Student: The target is UbiE, a ubiquinone/menaquinone biosynthesis C-methyltransferase from Bacteroidota: MTDHFAHRAADWDQPSKIKMTDKFVEELLLNLNLKSDWKALEIGAGTGLVGLKLLPSLKAVVFEDTSPAMLEVLKSKLKGDELVELVQGEIFEYQKQDIDLVFSCMAFHHIPDLDKALSHLASVTKKNAYVVIGDLIEEDGSFHRFEPIPHKGFNLKALSGKFKTAGFEVKNAYIYDTLERERIEGKISAYEQFILIAQKI

The starting binder is a nanobody: QVQLVESGGGLVRPGGSLRLSCAASGSISDLILVGWYRQAPGKQRELVARITSYNNTKYADSVKGRFTISRDNAKNAVYLQMNSLKPEDTAVYYCNAFQLKPYVLQYWGQGTQVTVSS

Computed backbone of the complex, before any changes:
Amino acid sequence: MTDHFAHRAADWDQPSKIKMTDKFVEELLLNLNLKSDWKALEIGAGTGLVGLKLLPSLKAVVFEDTSPAMLEVLKSKLKGDELVELVQGEIFEYQKQDIDLVFSCMAFHHIPDLDKALSHLASVTKKNAYVVIGDLIEEDGSFHRFEPIPHKGFNLKALSGKFKTAGFEVKNAYIYDTLERERIEGKISAYEQFILIAQKI
Amino acid sequence: QVQLVESGGGLVRPGGSLRLSCAASGSISDLILVGWYRQAPGKQRELVARITSYNNTKYADSVKGRFTISRDNAKNAVYLQMNSLKPEDTAVYYCNAFQLKPYVLQYWGQGTQVTVSS
């Protein structure tokens, strides 16, 4: 019901957000050769900083986000001839088994039940589909200024285990960047970001 | 429009070294993920090495420890240092790069021949 990102959607595309998501795009491209006949699903598409950049390299993209304000900004960036689908809601709203690529940047830590989410991703992906997750390594909660969130980042070994249990082979998983942010007044804290690449068996 | 130009190829004896360079017609700082692929006669093009805009690298297993990719934004170039060259390294080497803005676009150079032969 409440859009927790409504107040920030209009100014989301700050240089630091763009730079951060651009590095995720670079790491995705470092690990995968995109195919023009792939259909992709983006989890937590936000204002489209990642998915809109990848769209011309793909057949189609399904943009999922729970925030209607974020999706409205994303929609405003479309020219109108793109093969896209906007899904307002959780990932469970998408139910077709036709996805070749799933990608998500900084959204996975907002998903409370990862086991259910990964099982769902397995159900909507084709055999040999890829799932690419960029997110935070476990931290003390300061990244979100100690506001309640489902996860304060992840342990890569534990997350890889959940992917394996859900029917994916983890192809690669590593830390690719460190964000330096002032989340506590007067203190610059370091937050590690990982990328995990998995393939559906 | 970006044009990539390779240089530094040639004939070298086994065990020798070569340094390939890739120059871009625009600023290479506008390009992310620059790399090298190679294609031997009758074979498919294969990845050799890639480097991100922040110096993360990936190498093919067959060249790991022998080849080093580097990026010099001030000189507007990406380099591939090839040491301990073997006859199986003989191929045409292609520079490849991505542009991120406004969208991901991929560019290829024309290629430079590397021949490792006695």
């Amino acid at each position: 019901m409440t859009d927790h990102f409504a107040h920030r959607a209009a100014d989301w595309d700050q240089p630091s957000k763009i730079k951060m998501t651009d590095k995720f795009v670079e790491e995705l491209l470092l690990n995968l050769n995109l195919k023009s006949d792939w259909k992709a699903l983006e989890i937590g598409a936000g204002t489209g900083l990642v998915g809109l950049k990848l769209l011309p390299s793909l057949k189609a993209v399904v943009f999922e986000d729970t925030s209607p304000a974020m999706l409205e900004v994303l929609k405003s960036k479309l020219k109108g001839d793109e093969l896209v689908e906007l899904v307002q809601g959780e990932i469970f709203e998408y139910q077709k088994q036709d996805i070749d690529l799933v990608f998500s940047c900084m959204a996975f830590h907002h998903i409370p039940d990862l086991d259910k989410a990964l099982s769902h991703l397995a159900s909507v992906t084709k055999k040999n589909a890829y799932v690419v997750i960029g997110d935070l390594i476990e931290e003390d909660g300061s990244f979100h200024r100690f506001e309640p969130i489902p996860h304060k980042g992840f342990n890569l070994k534990a997350l890889s285990g959940k992917f394996k249990t859900a029917g994916f082979e983890v192809k690669n998983a590593y830390i690719y960047d460190t964000l330096e942010r002032e989340r506590i007044e007067g203190k610059i804290s370091a937050y590690e970001q990982f990328i995990l690449i998995a393939q559906k068996i | 429009q970006v044009q990539l130009v390779e240089s530094g190829g040639g004939l070298v004896r086994p065990g020798g070294s070569l340094r390939l360079s890739c120059a871009a017609s625009g600023s290479i700082s506008d390009l992310i993920l620059v790399g090298w692929y190679r294609q031997a006669p009758g074979k498919q093009r294969e990845l050799v090495a890639r480097i991100t805009s922040y110096n993360n690298t990936k190498y093919a297993d067959s060249v790991k420890g022998r080849f080093t990719i580097s990026r010099d934004n001030a000189k507007n170039a990406v380099y591939l240092q090839m040491n301990s060259l073997k006859p199986e390294d003989t191929a045409v080497y292609y520079c490849n790069a991505f542009q991120l803005k406004p969208y991901v676009l991929q560019y290829w150079g024309q290629g430079t021949q590397v021949t490792v032969s006695s």

How does it sit on the target?

Tutor: The structures and binding outcomes here are all predictions, with no affinity measurements behind them. Numbering runs sequentially along each chain, without an antibody scheme, and residues are the binder's unless I assign them to the target.

The nanobody lies against a helix carrying target E26, E27, L29 and L30. In CDR1, I32 touches target E26 and L33 meets both leucines. In CDR2, S53 hydrogen-bonds to target E26, Y54 and N56 to target E27, and R50 to the target's N33 and L29 backbone. In CDR3, F98 rests on target L29, while L100, Y103 and V104 reach target K53 on another helix.

Student: What does the trial of T52->A/V104->L do?

Tutor: Predicted binding is about the same, so the starting design remains the parent, the best so far on which each trial builds. A52 keeps threonine's contact with target E26 but loses target L30. L104 stops packing against target K53, yet retains their backbone hydrogen bond and still touches target L29. Together, these small losses appear tolerable.

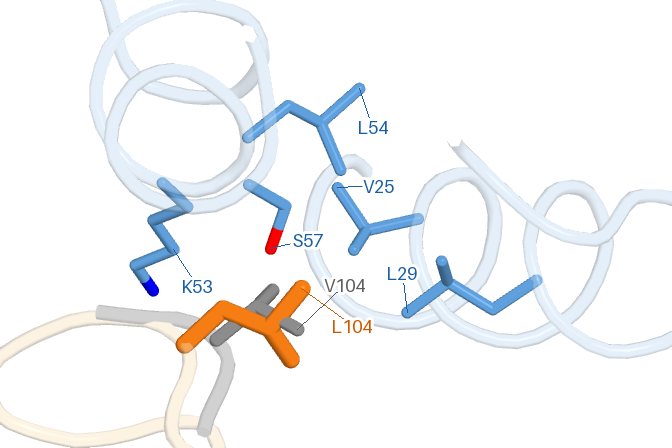
V104->L near target L29 and K53, with the old side chain gray, the new one orange and target residues blue. Dashes in these pictures mark polar contacts in a single prediction; the description keeps to bonds found in a majority of the models.

Student: What about S53->Y?

Tutor: The design is far less likely to bind, by the model. Serine hydrogen-bonds to target E26 through both backbone and side chain. The tyrosine variant cannot be placed reliably, so crowding by the large ring is only an inference.

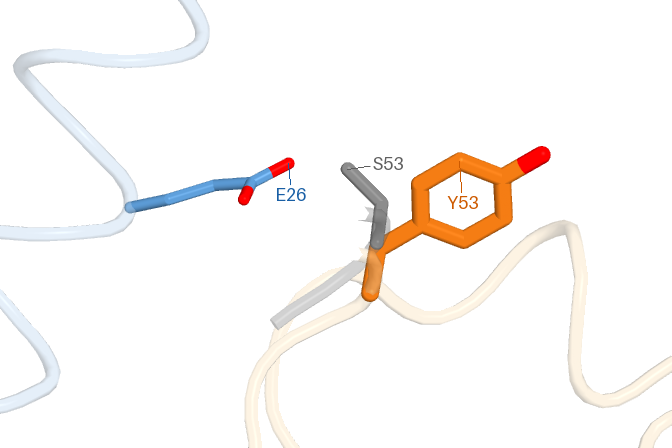
S53->Y beside target E26.

Student: And N56->R/Y103->F?

Tutor: This pair is expected to enhance affinity and becomes the parent. Asparagine's hydrogen bond to target E27 gives way to a salt bridge, and the longer arginine lies against target E27, L30, Y174 and Y176. F103 touches target K53 and P56 just as tyrosine does. The contacts point toward arginine, but neither mutation is tried alone, so the credit stays with the pair.

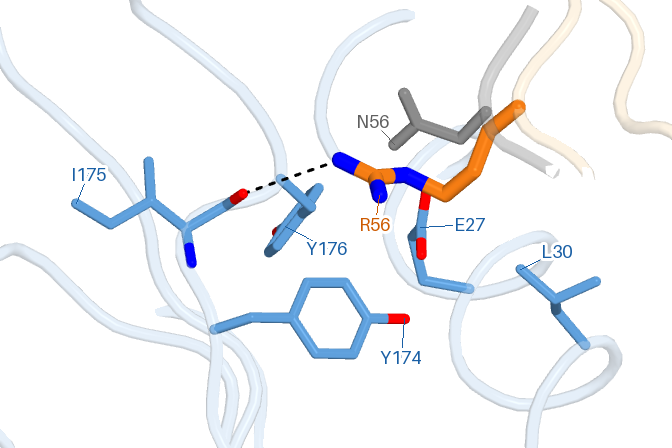
N56->R among target E27, L30, Y174 and Y176.

Student: How does Y54->F fare?

Tutor: Predicted binding is weaker. Phenylalanine still covers target K23, E26 and E27, but lacks the hydroxyl that hydrogen-bonds to target E27. With the packing preserved, that bond seems to matter.

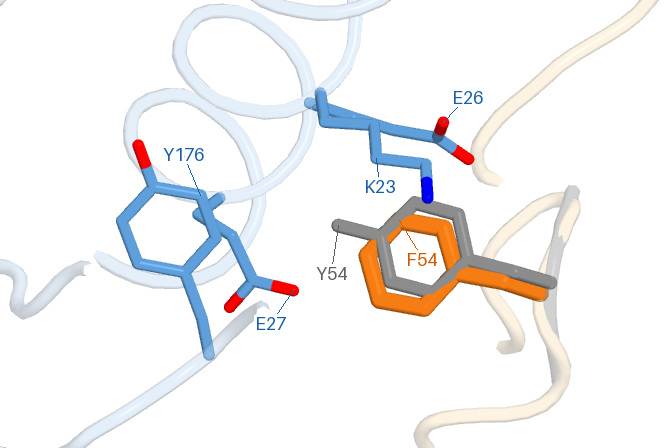
Y54->F with target K23, E26 and E27.

Student: What happens with K58->R in CDR2?

Tutor: Expected affinity is essentially unchanged, and K58 stays. Both long, positive side chains lean on target L30. Arginine adds a hydrogen bond to target N31, and R50 gains one to the target's L32 backbone, without evident benefit.

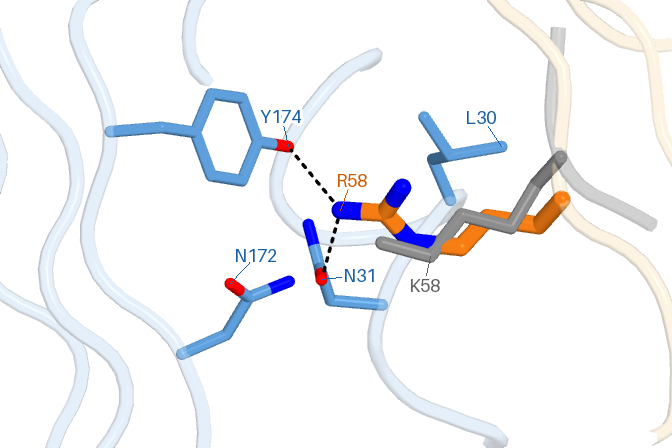
K58->R near target L30 and N31.

Student: And the combination S53->T/Y54->E?

Tutor: It is expected to reduce affinity. Threonine preserves both hydrogen bonds to target E26 and adds packing there. Glutamate, however, only grazes target K23, giving up the ring's contacts and the bond to target E27. An acid plausibly suits this acidic patch poorly, though the trial cannot separate the two mutations.

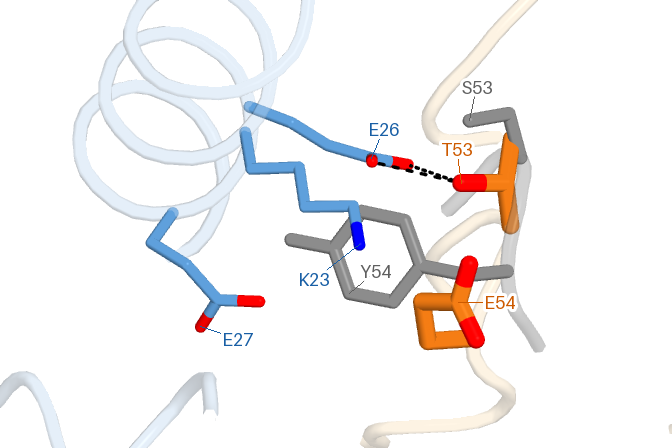
S53->T/Y54->E beside target K23, E26 and E27.

Student: What does L33->V do in CDR1?

Tutor: Predicted binding is stronger, and valine is carried forward. Leucine contacts target L29 and L30, whereas the shorter valine meets target E26. Elsewhere, R50 gains a hydrogen bond to the target's L32 backbone and L100 loses target V25. A smaller residue may let its neighbors settle better, but the contacts give no clear explanation.

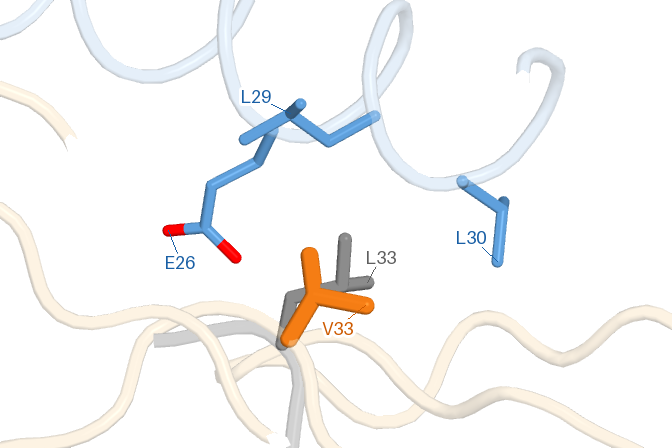
L33->V with target E26, L29 and L30.

Student: How about K58->N?

Tutor: By the model, this variant is less likely to bind. In this parent, lysine touches target L30 and hydrogen-bonds to the target's N31 backbone. Asparagine keeps the packing but bonds to the target's L30 backbone instead. Since arginine is tolerated, reach or positive charge may be what counts.

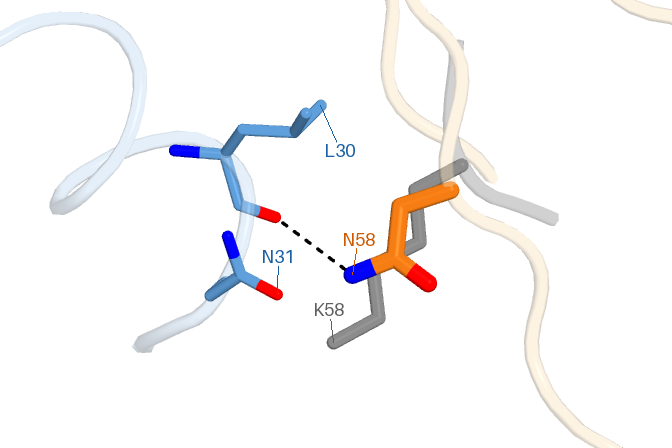
K58->N beside target L30 and N31.

Student: What comes of R50->K?

Tutor: Predicted binding weakens. Arginine hydrogen-bonds to target N33 and to the backbone of target L29, L30 and L32, where the helix ends. Lysine keeps only the bonds to target L29 and L32, and framework Y37 loses its bond to target N33. New contacts from V33 to target L29 and V104 to target S57 apparently fail to compensate. Arginine's broad, branched tip probably serves several acceptors better than a single amine can.

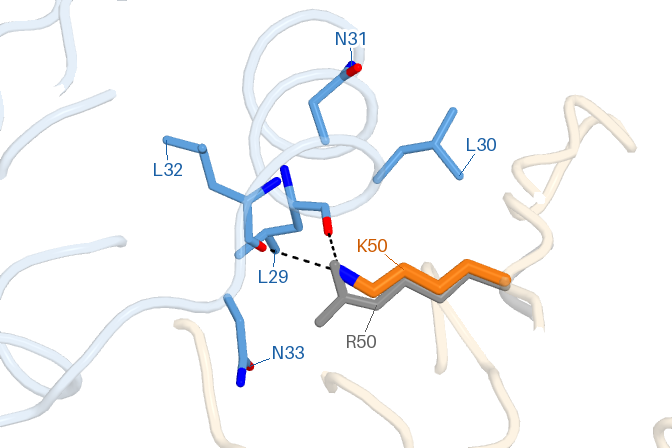
R50->K with target L29, L30, L32 and N33.

Student: And Y54->L?

Tutor: That mutation is expected to reduce affinity. Leucine merely brushes target E26, while tyrosine spans target K23, E26 and E27 and supplies a hydrogen bond. Hydrophobicity alone seems insufficient here, even with V33 picking up target L29.

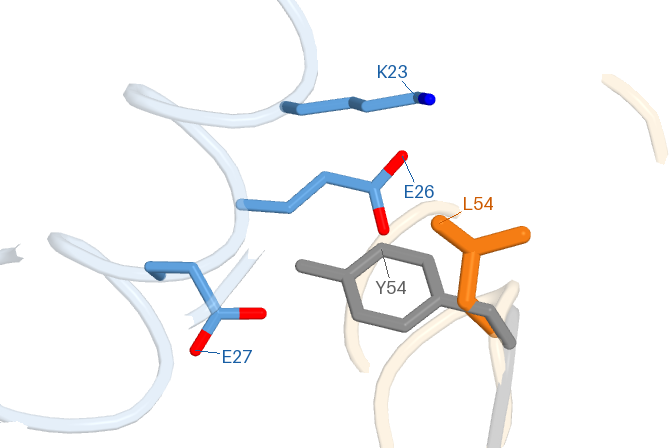
Y54->L near target K23, E26 and E27.

Student: What about P102->D in CDR3?

Tutor: The design is more likely to bind, by the model, and becomes the parent. Proline and aspartate both hardly reach target K53, so direct contacts don't explain it. Elsewhere, V33 gains packing on target L29 and T52 on target E26. Replacing proline may relax the loop, or the negative charge may attract that lysine from a distance, but both ideas are speculative.

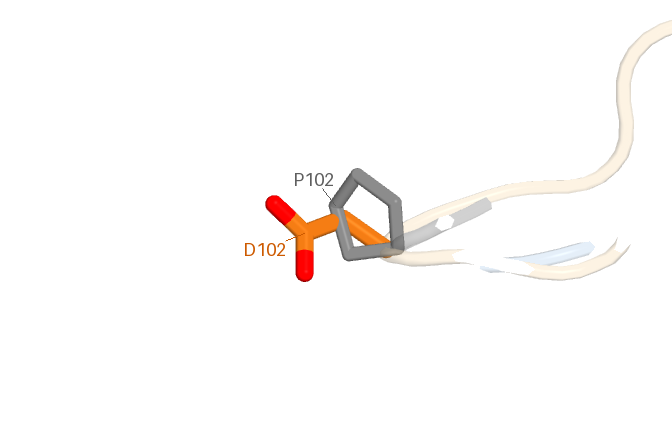
P102->D, with no target residue close enough to be drawn.

Student: How does R50->A/Y54->L compare?

Tutor: Predicted binding is far weaker. Alanine forfeits all of arginine's hydrogen bonds at the helix end, and leucine again scarcely meets target E26. Y37 now touches target N33 without bonding to it. Y54->L is already unfavorable in the previous parent, and removing arginine probably compounds the loss.

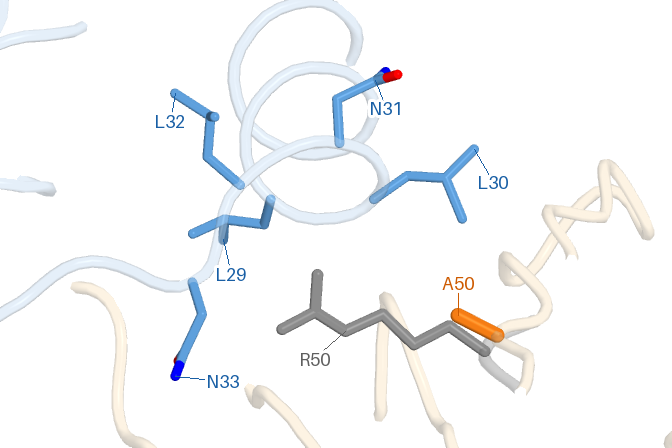
R50->A with target L29, L30, L32 and N33.

Student: And R50->L on its own?

Tutor: It is expected to reduce affinity sharply. Leucine rests against target L29, but its side chain cannot donate hydrogen bonds. V33 also loses target L29, and R56 loses its packing and hydrogen bond with target Y176. Alongside the milder loss with lysine, this suggests position 50 needs polar donors as well as bulk.

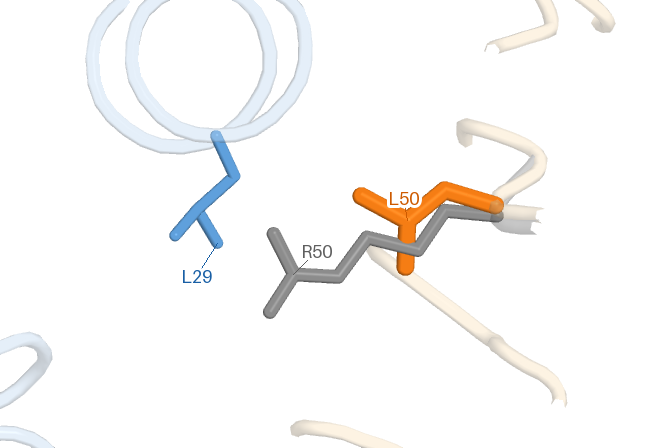
R50->L near target L29, with the old binder laid onto the new pose.

Student: What does T57->D change?

Tutor: Predicted binding stays about level, and the parent keeps T57. Either residue at this CDR2 position only skims target L30, so there is probably little to gain or lose.

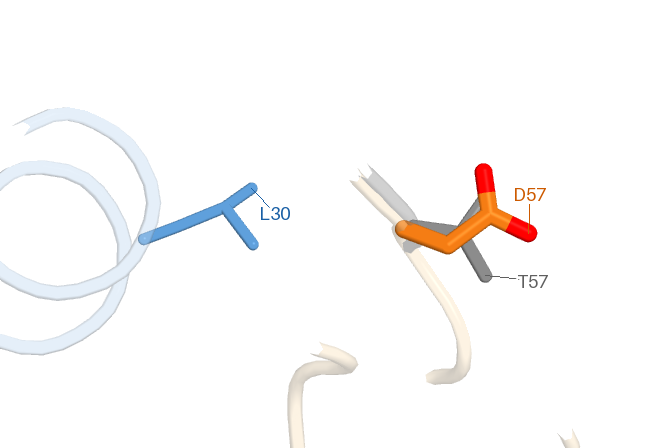
T57->D near target L30.

Student: What does S53->Y do in the present parent?

Tutor: Binding is again much less likely, by the model. Tyrosine loses both of serine's hydrogen bonds to target E26. Its neighbors suffer too: Y54 parts from target E27, and R56 from target L30. That fits a bulky ring pushing CDR2 away from the helix.

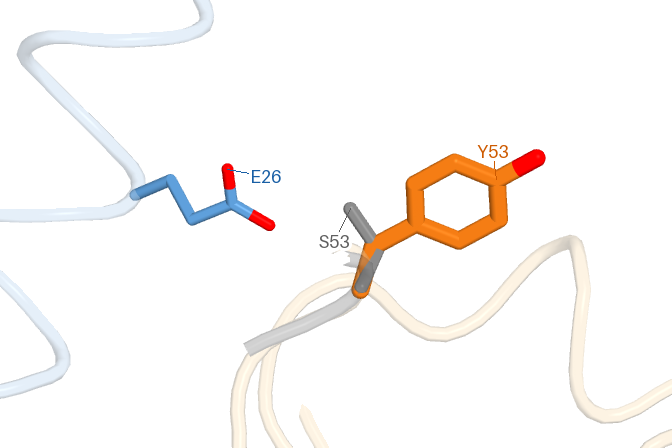
S53->Y and target E26.

Student: How about F98->V?

Tutor: Predicted binding is much weaker. The ring sits against target L29, which valine can hardly reach. V33 also loses target E26, while Y37 and R50 lose their hydrogen bonds to target N33 and the target's L30 backbone, respectively. Phenylalanine may both cover the leucine and brace the surrounding interface.

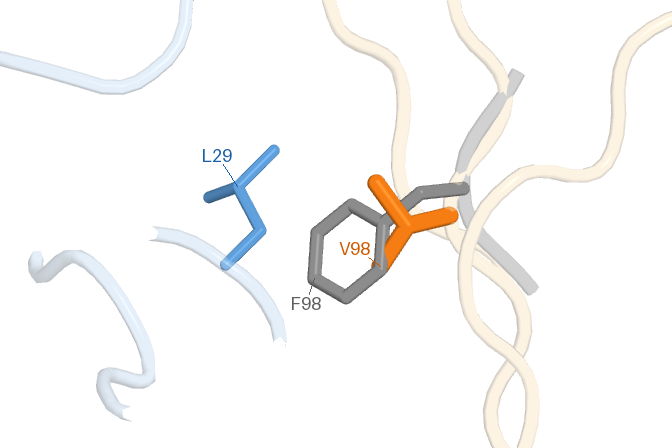
F98->V beside target L29.

Student: And T52->H/D102->Y?

Tutor: The pair is expected to reduce affinity greatly, and no dependable bound structure emerges. In the parent, T52 nestles against target E26 and L30, while D102 is peripheral. Histidine might crowd the helix, or losing aspartate might undo its benefit, but neither mutation can be singled out.

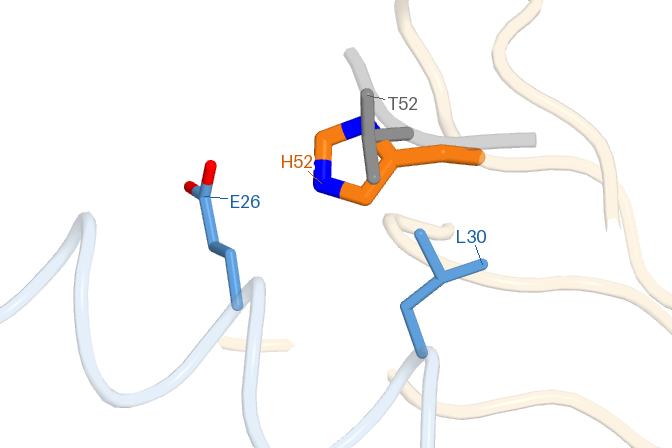
T52->H with target E26 and L30.

Student: What happens with Y54->D?

Tutor: This design is far less likely to bind, by the model. Aspartate forms a salt bridge with target K23, but puts negative charge near target E26 and sacrifices tyrosine's packing and hydrogen bond. R56 loses packing on target E27 and L30, and V33 on target E26. Repulsion and lost contact apparently outweigh the salt bridge and the added packing by Y37 and L100.

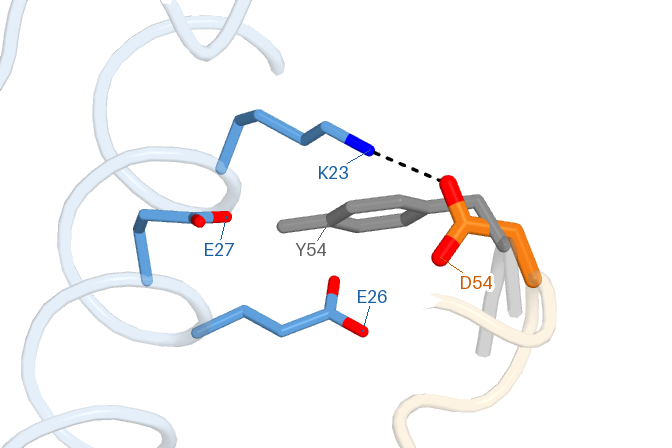
Y54->D among target K23, E26 and E27.

Student: Which design is best overall?

Tutor: The one carrying L33->V/N56->R/P102->D/Y103->F. Its predicted binding is far stronger than the starting design's, and its interface is modelled with confidence.

Its sequence is: QVQLVESGGGLVRPGGSLRLSCAASGSISDLIVVGWYRQAPGKQRELVARITSYNRTKYADSVKGRFTISRDNAKNAVYLQMNSLKPEDTAVYYCNAFQLKDFVLQYWGQGTQVTVSS

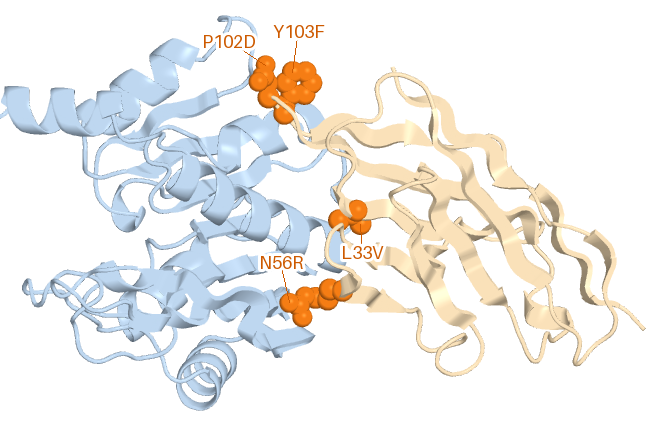
The final complex, with the target pale blue, the binder pale orange and the side chains that differ from the start as orange spheres.

Student: So what does this target want from a binder?

Tutor: The predictions favor matching each part of its main helix. The acidic stretch, target E26 and E27, suits a small hydrogen-bonding residue at binder position 53, tyrosine with both ring and hydroxyl at 54, and arginine at 56, though that arginine is only assessed together with F103. Target L29 favors a large hydrophobic ring at 98, and the helix end favors arginine's spread of hydrogen bonds at 50.

Around that core, the predictions prefer compact valine at 33, a long positive side chain at 58 and aspartate over proline at 102, while L100, F103 and V104 cover the region of target K53 and P56. They argue against a bulky ring at 53, acidic or aliphatic residues at 54, shrinking 98, and replacing R50, even with lysine.